The target is a SiaC family regulatory phosphoprotein domain-containing protein from Bacteroidota.

Target sequence: MDSLIIEPTEFTPRINFDPENNLFEISGFSRPENVIGFYRPVLKWLDEFSDNVLSKNIDYNKNLLTVNLRMTYFNSASSKFILDILLEFMKYHSRGNEVLINWYYEEGDDEIQESGEEISDMLGYPFNFIPYQT

Starting minibinder: SREEELRRDRRRDLEIILIFIFYRRDKLRRRKPGDPVAERFARGLERLADEIYDILDNFDRFDPEELERLIMEAIDILVDLGDQIRAHR

Backbone model:
């Protein structure tokens, strides 16, 4: 299955979902003008990944799926779609995959850190919170 | 079919928005119990949830274009309430 690579714009994040390396990354700034249109291909890719890779390859259940969230900003509309994406990974976890969710935030950015805690609470699933300095 | 996929996606969108609404409403009431401004925001979130339940109760009566518009309106309201809550601290 091919990777999903979406380059960032001023208002949309970078998406890099790499099934060969079990690495799934969302990074940057998210305030899309058409939030449904931006995130729909991402969610569709995850459905195809589930249907074409996870369901058909029992050995894939032994793999750790690493999800990296490296957001600098996102609004409430984007938060809905980030939660929707992470719920797909919770579905994968319930099937047997180990899932590591790394939530990166700049030290002192209380909003990004608090948003990650909020989404982790909604999922009932612990995140690995990773501070960084610029 | 493509229409069936779009309808499934729109229903899921509405259900995810409800998760955010109820989480944020409950957090507001726990954080500042009895605060009239926080309660006003919490009631705003409840009104949005009621609108979403009405859409879900009548889901088959909307065409896909109407559903997308209604979902975007709900998202806009959720964004606006979120911005007001942050500014009111």
């Amino acid at each position: 299955m091919d990777s999903l690579i979406i380059e960032p714009t001023e208002f949309t994040p970078r998406i890099n979902f790499d099934p060969e390396n079990n690495l799934f990354e969302i990074s940057g700034f998210s305030r899309p003008e058409n939030v449904i249109g931006f995130y729909r291909p991402v969610l569709k890719w995850l459905d195809e990944f589930s249907d074409n890779v996870l369901s058909k390859n029992i050995d894939y259940n032994k793999n750790l799926l690493t999800v990296n969230l490296r957001m600098t900003y996102f609004n409430s509309a984007s938060s809905k779609f980030i939660l929707d994406i992470l719920l797909e990974f919770m579905k994968y976890h319930s099937r047997g995959n180990e899932v590591l969710i790394n939530w990166y935030y700049e030290e002192g950015d209380d909003e990004i850190q608090e948003s990650g805690e909020e989404i982790s609470d909604m999922l009932g699933y612990p995140f690995n919170f990773i501070p960084y300095q610029t | 079919s493509r229409e069936e996929e779009l309808r499934r996606d729109r229903r899921r969108d509405l259900e995810i928005i409800l998760i955010f609404i109820f989480y944020r409403r409950d957090k507001l009431r726990r954080r500042k119990p009895g605060d009239p401004v926080a309660e006003r925001f919490a009631r705003g979130l409840e009104r949005l949830a009621d609108e979403i339940y009405d859409i879900l109760d009548n889901f088959d009566r909307f065409d896909p274009e109407e559903l997308e518009r209604l979902i975007m309106e709900a998202i806009d309201i959720l964004v606006d309430l979120g911005d007001q809550i942050r500014a009111h601290r």

All structures and binding outcomes here are computed predictions, with no experiments behind them.

The first trial, F to I at position 20, gave a predicted gain in affinity. On the binder's first helix, F20 had rested against target S79, K80, L83 and M122. Isoleucine kept K80 and L83, and binder K27 gained a salt bridge to target E118. The smaller branched side chain may have let the helix settle more comfortably than the ring did. This variant became the parent sequence.

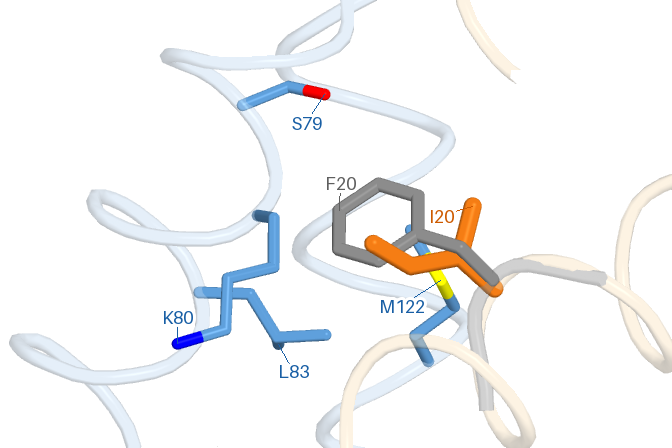
F to I at position 20, with the old side chain gray, the new one orange, and target S79, K80, L83 and M122 blue. Throughout, dashed lines are the polar contacts of just the one model drawn; only those that persist from model to model count as bonds in the text.

With D to Y at position 13, predicted binding worsened sharply. D13, on helix 1, had lain against target K80 and formed a salt bridge with it, despite the like charge of target D84 nearby. The tyrosine could not be placed reliably, so lost charge and added bulk are only plausible explanations. D13 stayed.

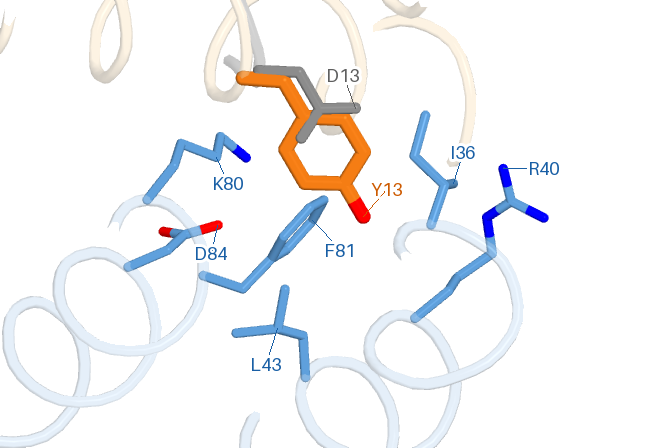
D to Y at position 13, with target R40, K80, F81 and D84.

The variant with R to K at position 31 was expected to bind about as well as the parent sequence. The arginine on helix 1 had paired with target E114, whereas lysine found no lasting partner. That salt bridge apparently added little, and the substitution was not kept.

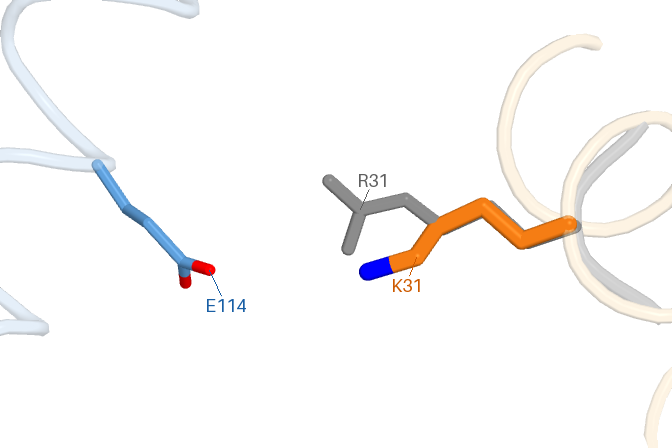
R to K at position 31, with target E114.

Taken alone, D to E at position 13 was predicted to weaken binding greatly. Glutamate bridged to target R40 in place of K80, while binder R10 and I17 came against R40 and K80, respectively. The charge was unchanged, which suggests that an extra methylene was enough to carry the carboxylate away from where it was useful. Aspartate was retained.

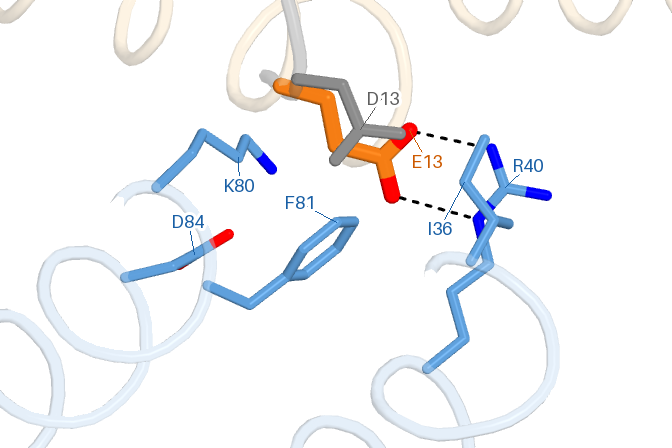
D to E at position 13, with target R40, K80 and D84.

For Y to F at position 23, affinity was estimated to be lower than that of the parent sequence. Either ring lay against target E118, D121 and M122 from helix 1, but only tyrosine could hydrogen-bond to D121. Losing the hydroxyl was the likely cost, and a new contact between binder I20 and target M122 did not offset it. Y23 stayed.

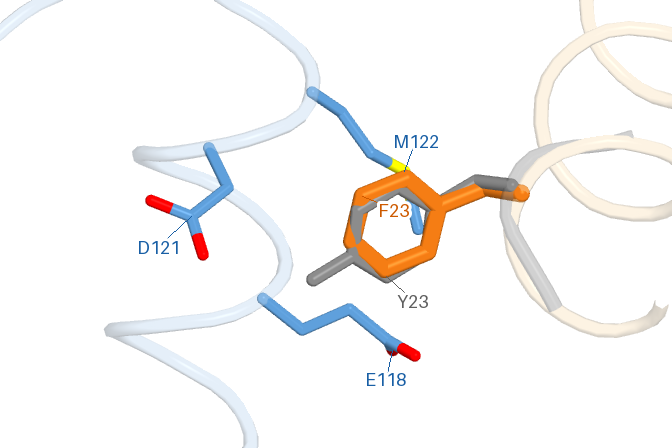
Y to F at position 23, with target E118, D121 and M122.

As far as predicted binding went, E to R at position 68 was neutral. On helix 3, glutamate had touched target I36 and paired with R40. Arginine kept I36 and hydrogen-bonded to target N34, although binder I71 lost its own I36 contact. Binder D9 and D13 now bridged to R40, perhaps compensating for the charge reversal. The parent sequence was unchanged.

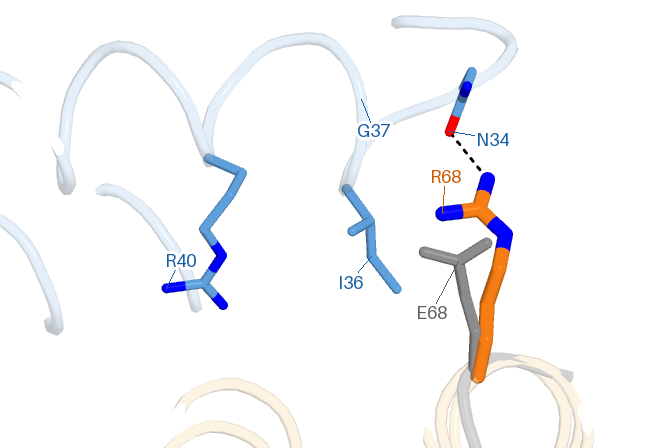
E to R at position 68, with target N34, I36 and R40.

I to M at position 71 left predicted affinity about level and was not adopted. Both hydrophobic side chains reached target I36 from helix 3, so they seemed to do the same job. Elsewhere, binder I20 met target M122, and binder R2 came near the similarly charged target R40.

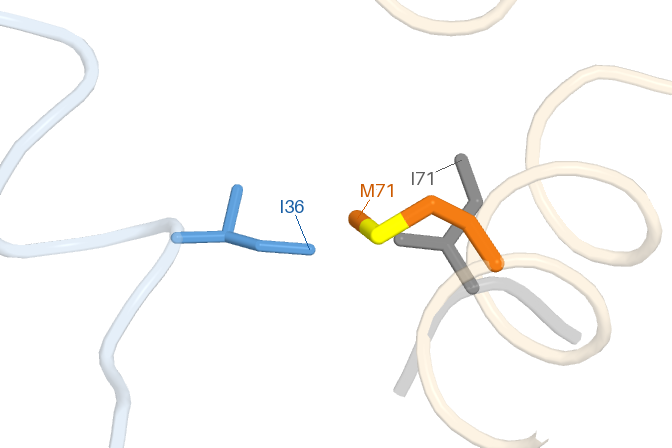
I to M at position 71, with target I36.

With R to F at position 10, predicted binding improved greatly. R10 had held a positive charge on helix 1 close to target R40. Phenylalanine only grazed R40, so relief of repulsion is a likelier explanation than new packing by the ring. Around R40, binder D9 made contact and D13 gained a salt bridge, while binder E68 let go of both R40 and target I36. Binder I20 also reached target M122. The substitution was carried forward.

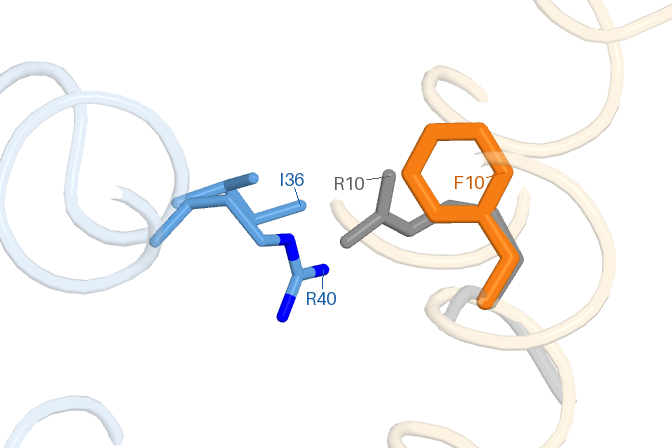
R to F at position 10, with target I36 and R40.

The variant with I to L at position 71 was expected to match the new parent sequence. Leucine sat more fully against target I36, and binder I75 also reached that residue, but binder M72 lost target V35. This looked like an even exchange of hydrophobic contacts, and I71 stayed.

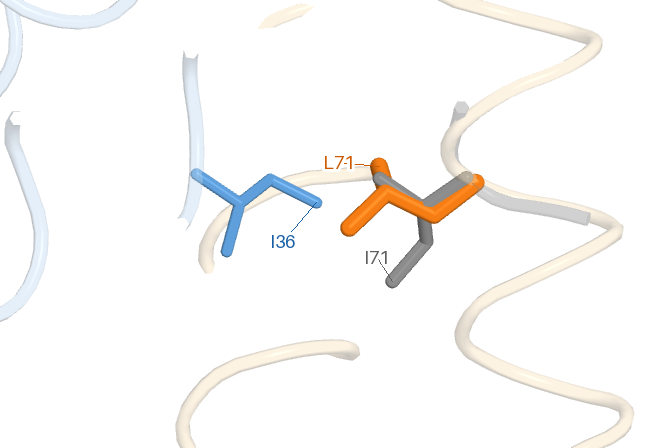
I to L at position 71, with target I36.

On its own, I to V at position 17 made little difference to modelled binding. Both side chains merely brushed target K80 from helix 1, so removing a methyl group probably sacrificed little. Isoleucine remained.

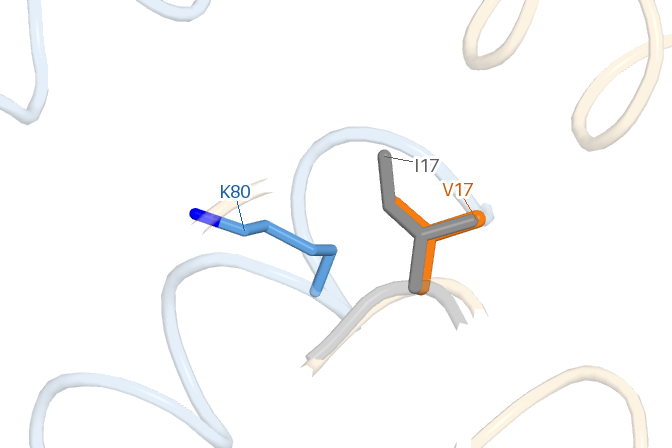
I to V at position 17, with target K80.

For D to A at position 13, estimated affinity was far below that of the parent sequence. Aspartate by now bridged to both target R40 and K80, whereas alanine scarcely reached K80 and had no charge to offer. Binder D9, I16 and I20 also lost their contacts with target R40, L87 and M122, respectively, and binder R12 approached the positive target K91. D13 was kept, and appeared to help position much of the helix.

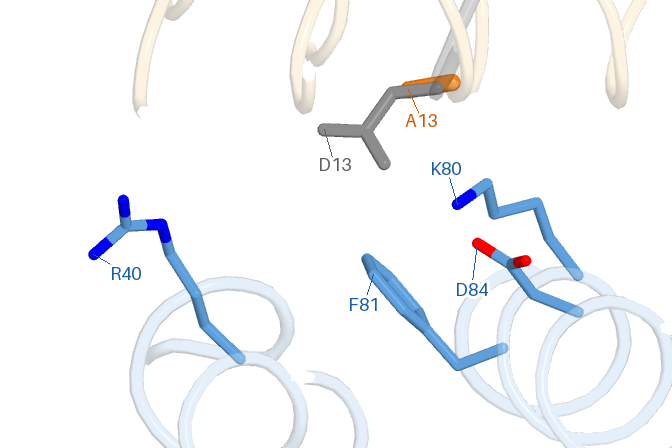
D to A at position 13, with target R40, K80, F81 and D84.

In terms of predicted binding, F to Y at position 10 was neutral. Either ring only skimmed target R40, consistent with the idea that this position mainly benefited from having no positive charge. F10 stayed.

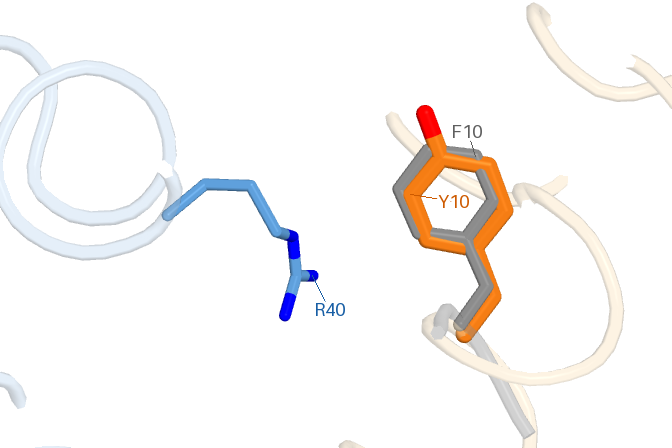
F to Y at position 10, with target R40.

V to L at position 79 brought a large predicted loss of affinity. Valine on helix 3 had fitted against target S76 and A77, and leucine kept only S76. Binder R24 lost its hydrogen bond to S76, while binder I75 and R86 lost their packing against target V35 and E111, respectively. Small target residues allow a helix to come close, and the longer side chain may have wedged the surfaces apart. Valine was retained.

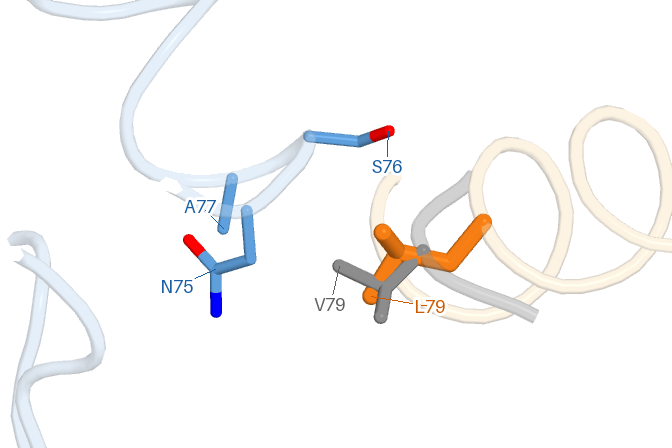
V to L at position 79, with target N75, S76 and A77.

With I to L at position 75, predicted binding improved. Isoleucine on helix 3 had contacted target V35 and A77. Leucine kept A77 and exchanged V35 for target K80, and binder V79 gained target N75. Moving the branch point outward probably gave a better fit against the hydrocarbon stem of the lysine. L75 joined the parent sequence.

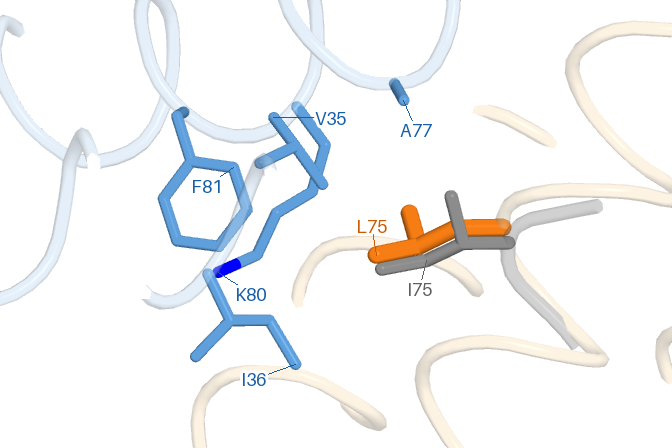
I to L at position 75, with target V35, A77 and K80.

The variant with K to M at position 27 was expected to bind about as tightly as the parent sequence. Methionine gave up the salt bridge from helix 1 to target E118 and made no stable contact of its own. Binder R24 paired with E118 instead, which may have covered the loss. K27 stayed.

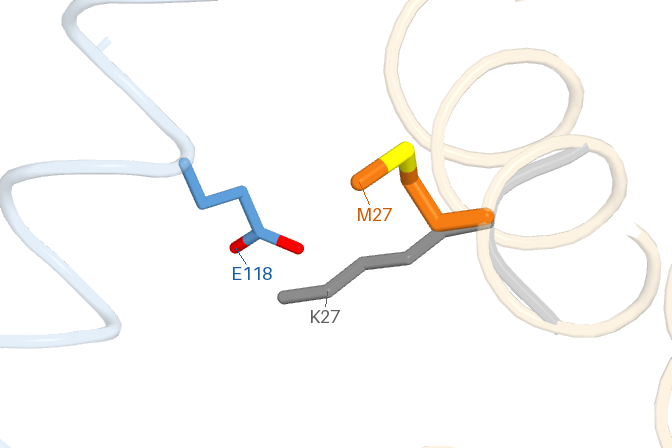
K to M at position 27, with target E118.

Taken alone, R to V at position 86 left computed affinity much as it was. Arginine, late in helix 3, had lain along target E111 and formed a salt bridge with it, while valine hardly reached it. A new bridge from binder R89 to target E118 possibly compensated. The substitution was set aside.

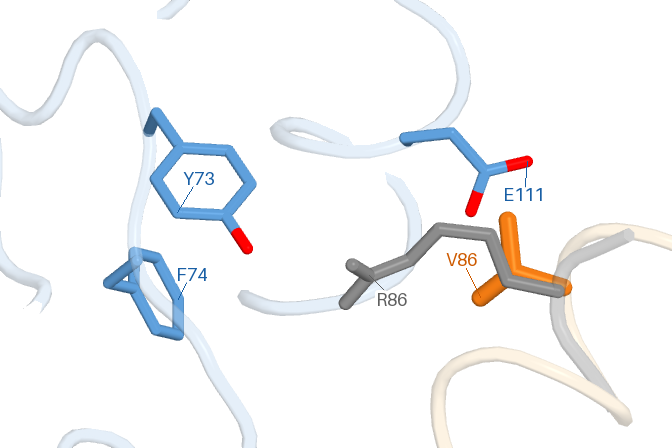
R to V at position 86, with target Y73, F74 and E111.

For R to L at position 86, affinity was estimated to be close to that of the parent sequence. Leucine preserved the contact with target E111 without the charge pairing, and nothing was gained elsewhere. Together with the valine result, this suggested that the salt bridge was dispensable. R86 remained.

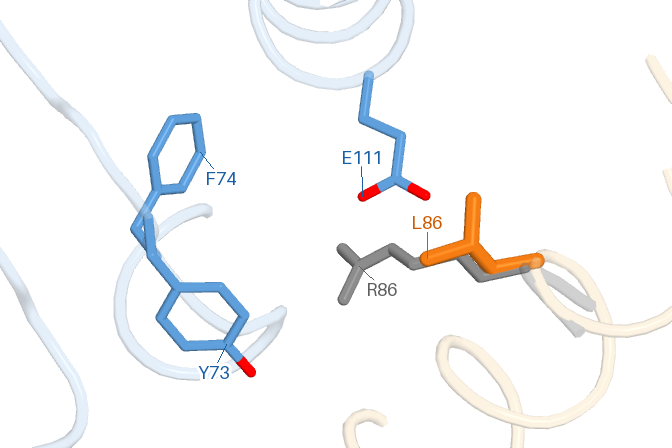
R to L at position 86, with target Y73, F74 and E111.

D to A at position 13, now in the parent sequence carrying L75, was detrimental to predicted binding. Alanine again lost the bridges to target R40 and K80, keeping only a glancing contact with K80. Binder D9 lost its contact with R40 and its salt bridge to target K44, although binder R12 settled against target D84. The missing carboxylate was again the likely cause, and D13 stayed.

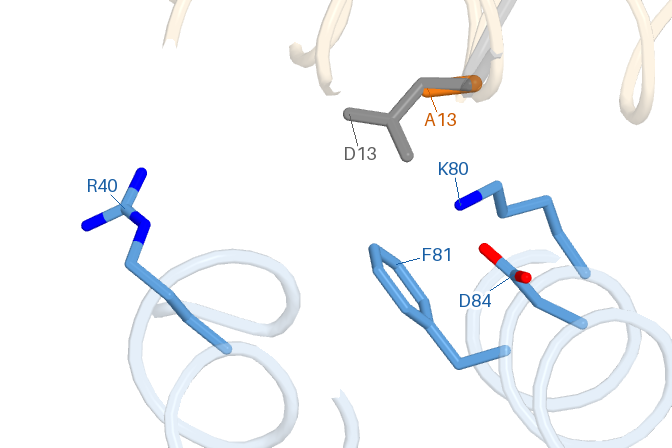
D to A at position 13, with target R40, K80 and D84.

R to E at position 12 gave roughly unchanged predicted affinity and was not kept. Arginine on helix 1 had bridged to target D84 and E88, whereas glutamate lost those pairings and put a like charge beside E88. The contacts do not explain why this was tolerated.

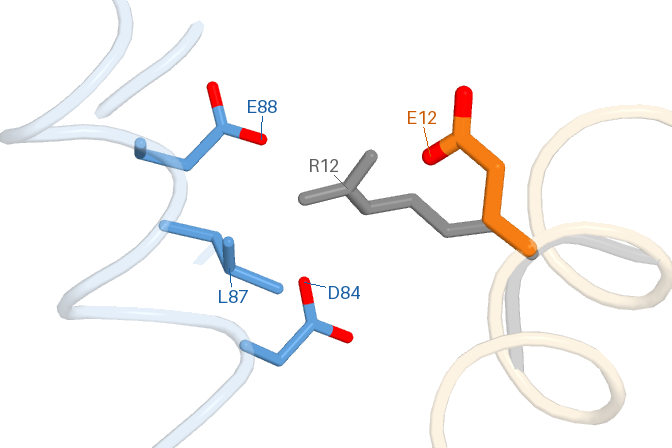
R to E at position 12, with target D84, L87 and E88.

The best design overall combined F to I at position 20, R to F at position 10 and I to L at position 75. Its interface was modelled with confidence, and it was predicted to bind far better than the starting design.

Final sequence: SREEELRRDFRRDLEIILIIIFYRRDKLRRRKPGDPVAERFARGLERLADEIYDILDNFDRFDPEELERLIMEALDILVDLGDQIRAHR

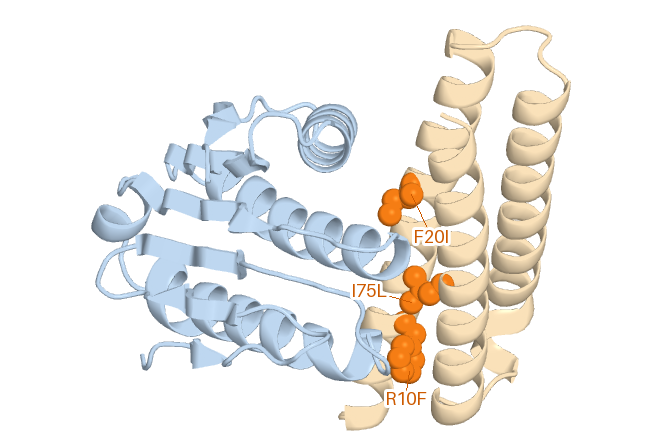
The final complex, with the target pale blue, the binder pale orange, and the substituted F10, I20 and L75 as orange spheres.

Against this target, the predictions favor aspartate at binder position 13, between target R40 and K80. Alanine, glutamate and tyrosine all did worse, so both charge and reach seem to matter. Nearby, position 10 did much better with an uncharged ring than with arginine facing R40. At position 23, the predictions favor tyrosine, whose ring lies against target M122 and whose hydroxyl reaches target D121.

The hydrophobic positions appear sensitive to shape. The favored residues are isoleucine at 20 against target K80, L83 and M122, leucine at 75 against target A77 and K80, and the compact valine at 79 against target S76 and A77. Phenylalanine at 20 and especially leucine at 79 are best avoided. Binder positions 12, 17, 27, 31, 68, 71 and 86 tolerated the substitutions tried, often despite losing a salt bridge, so they look like the places with the most room for variation.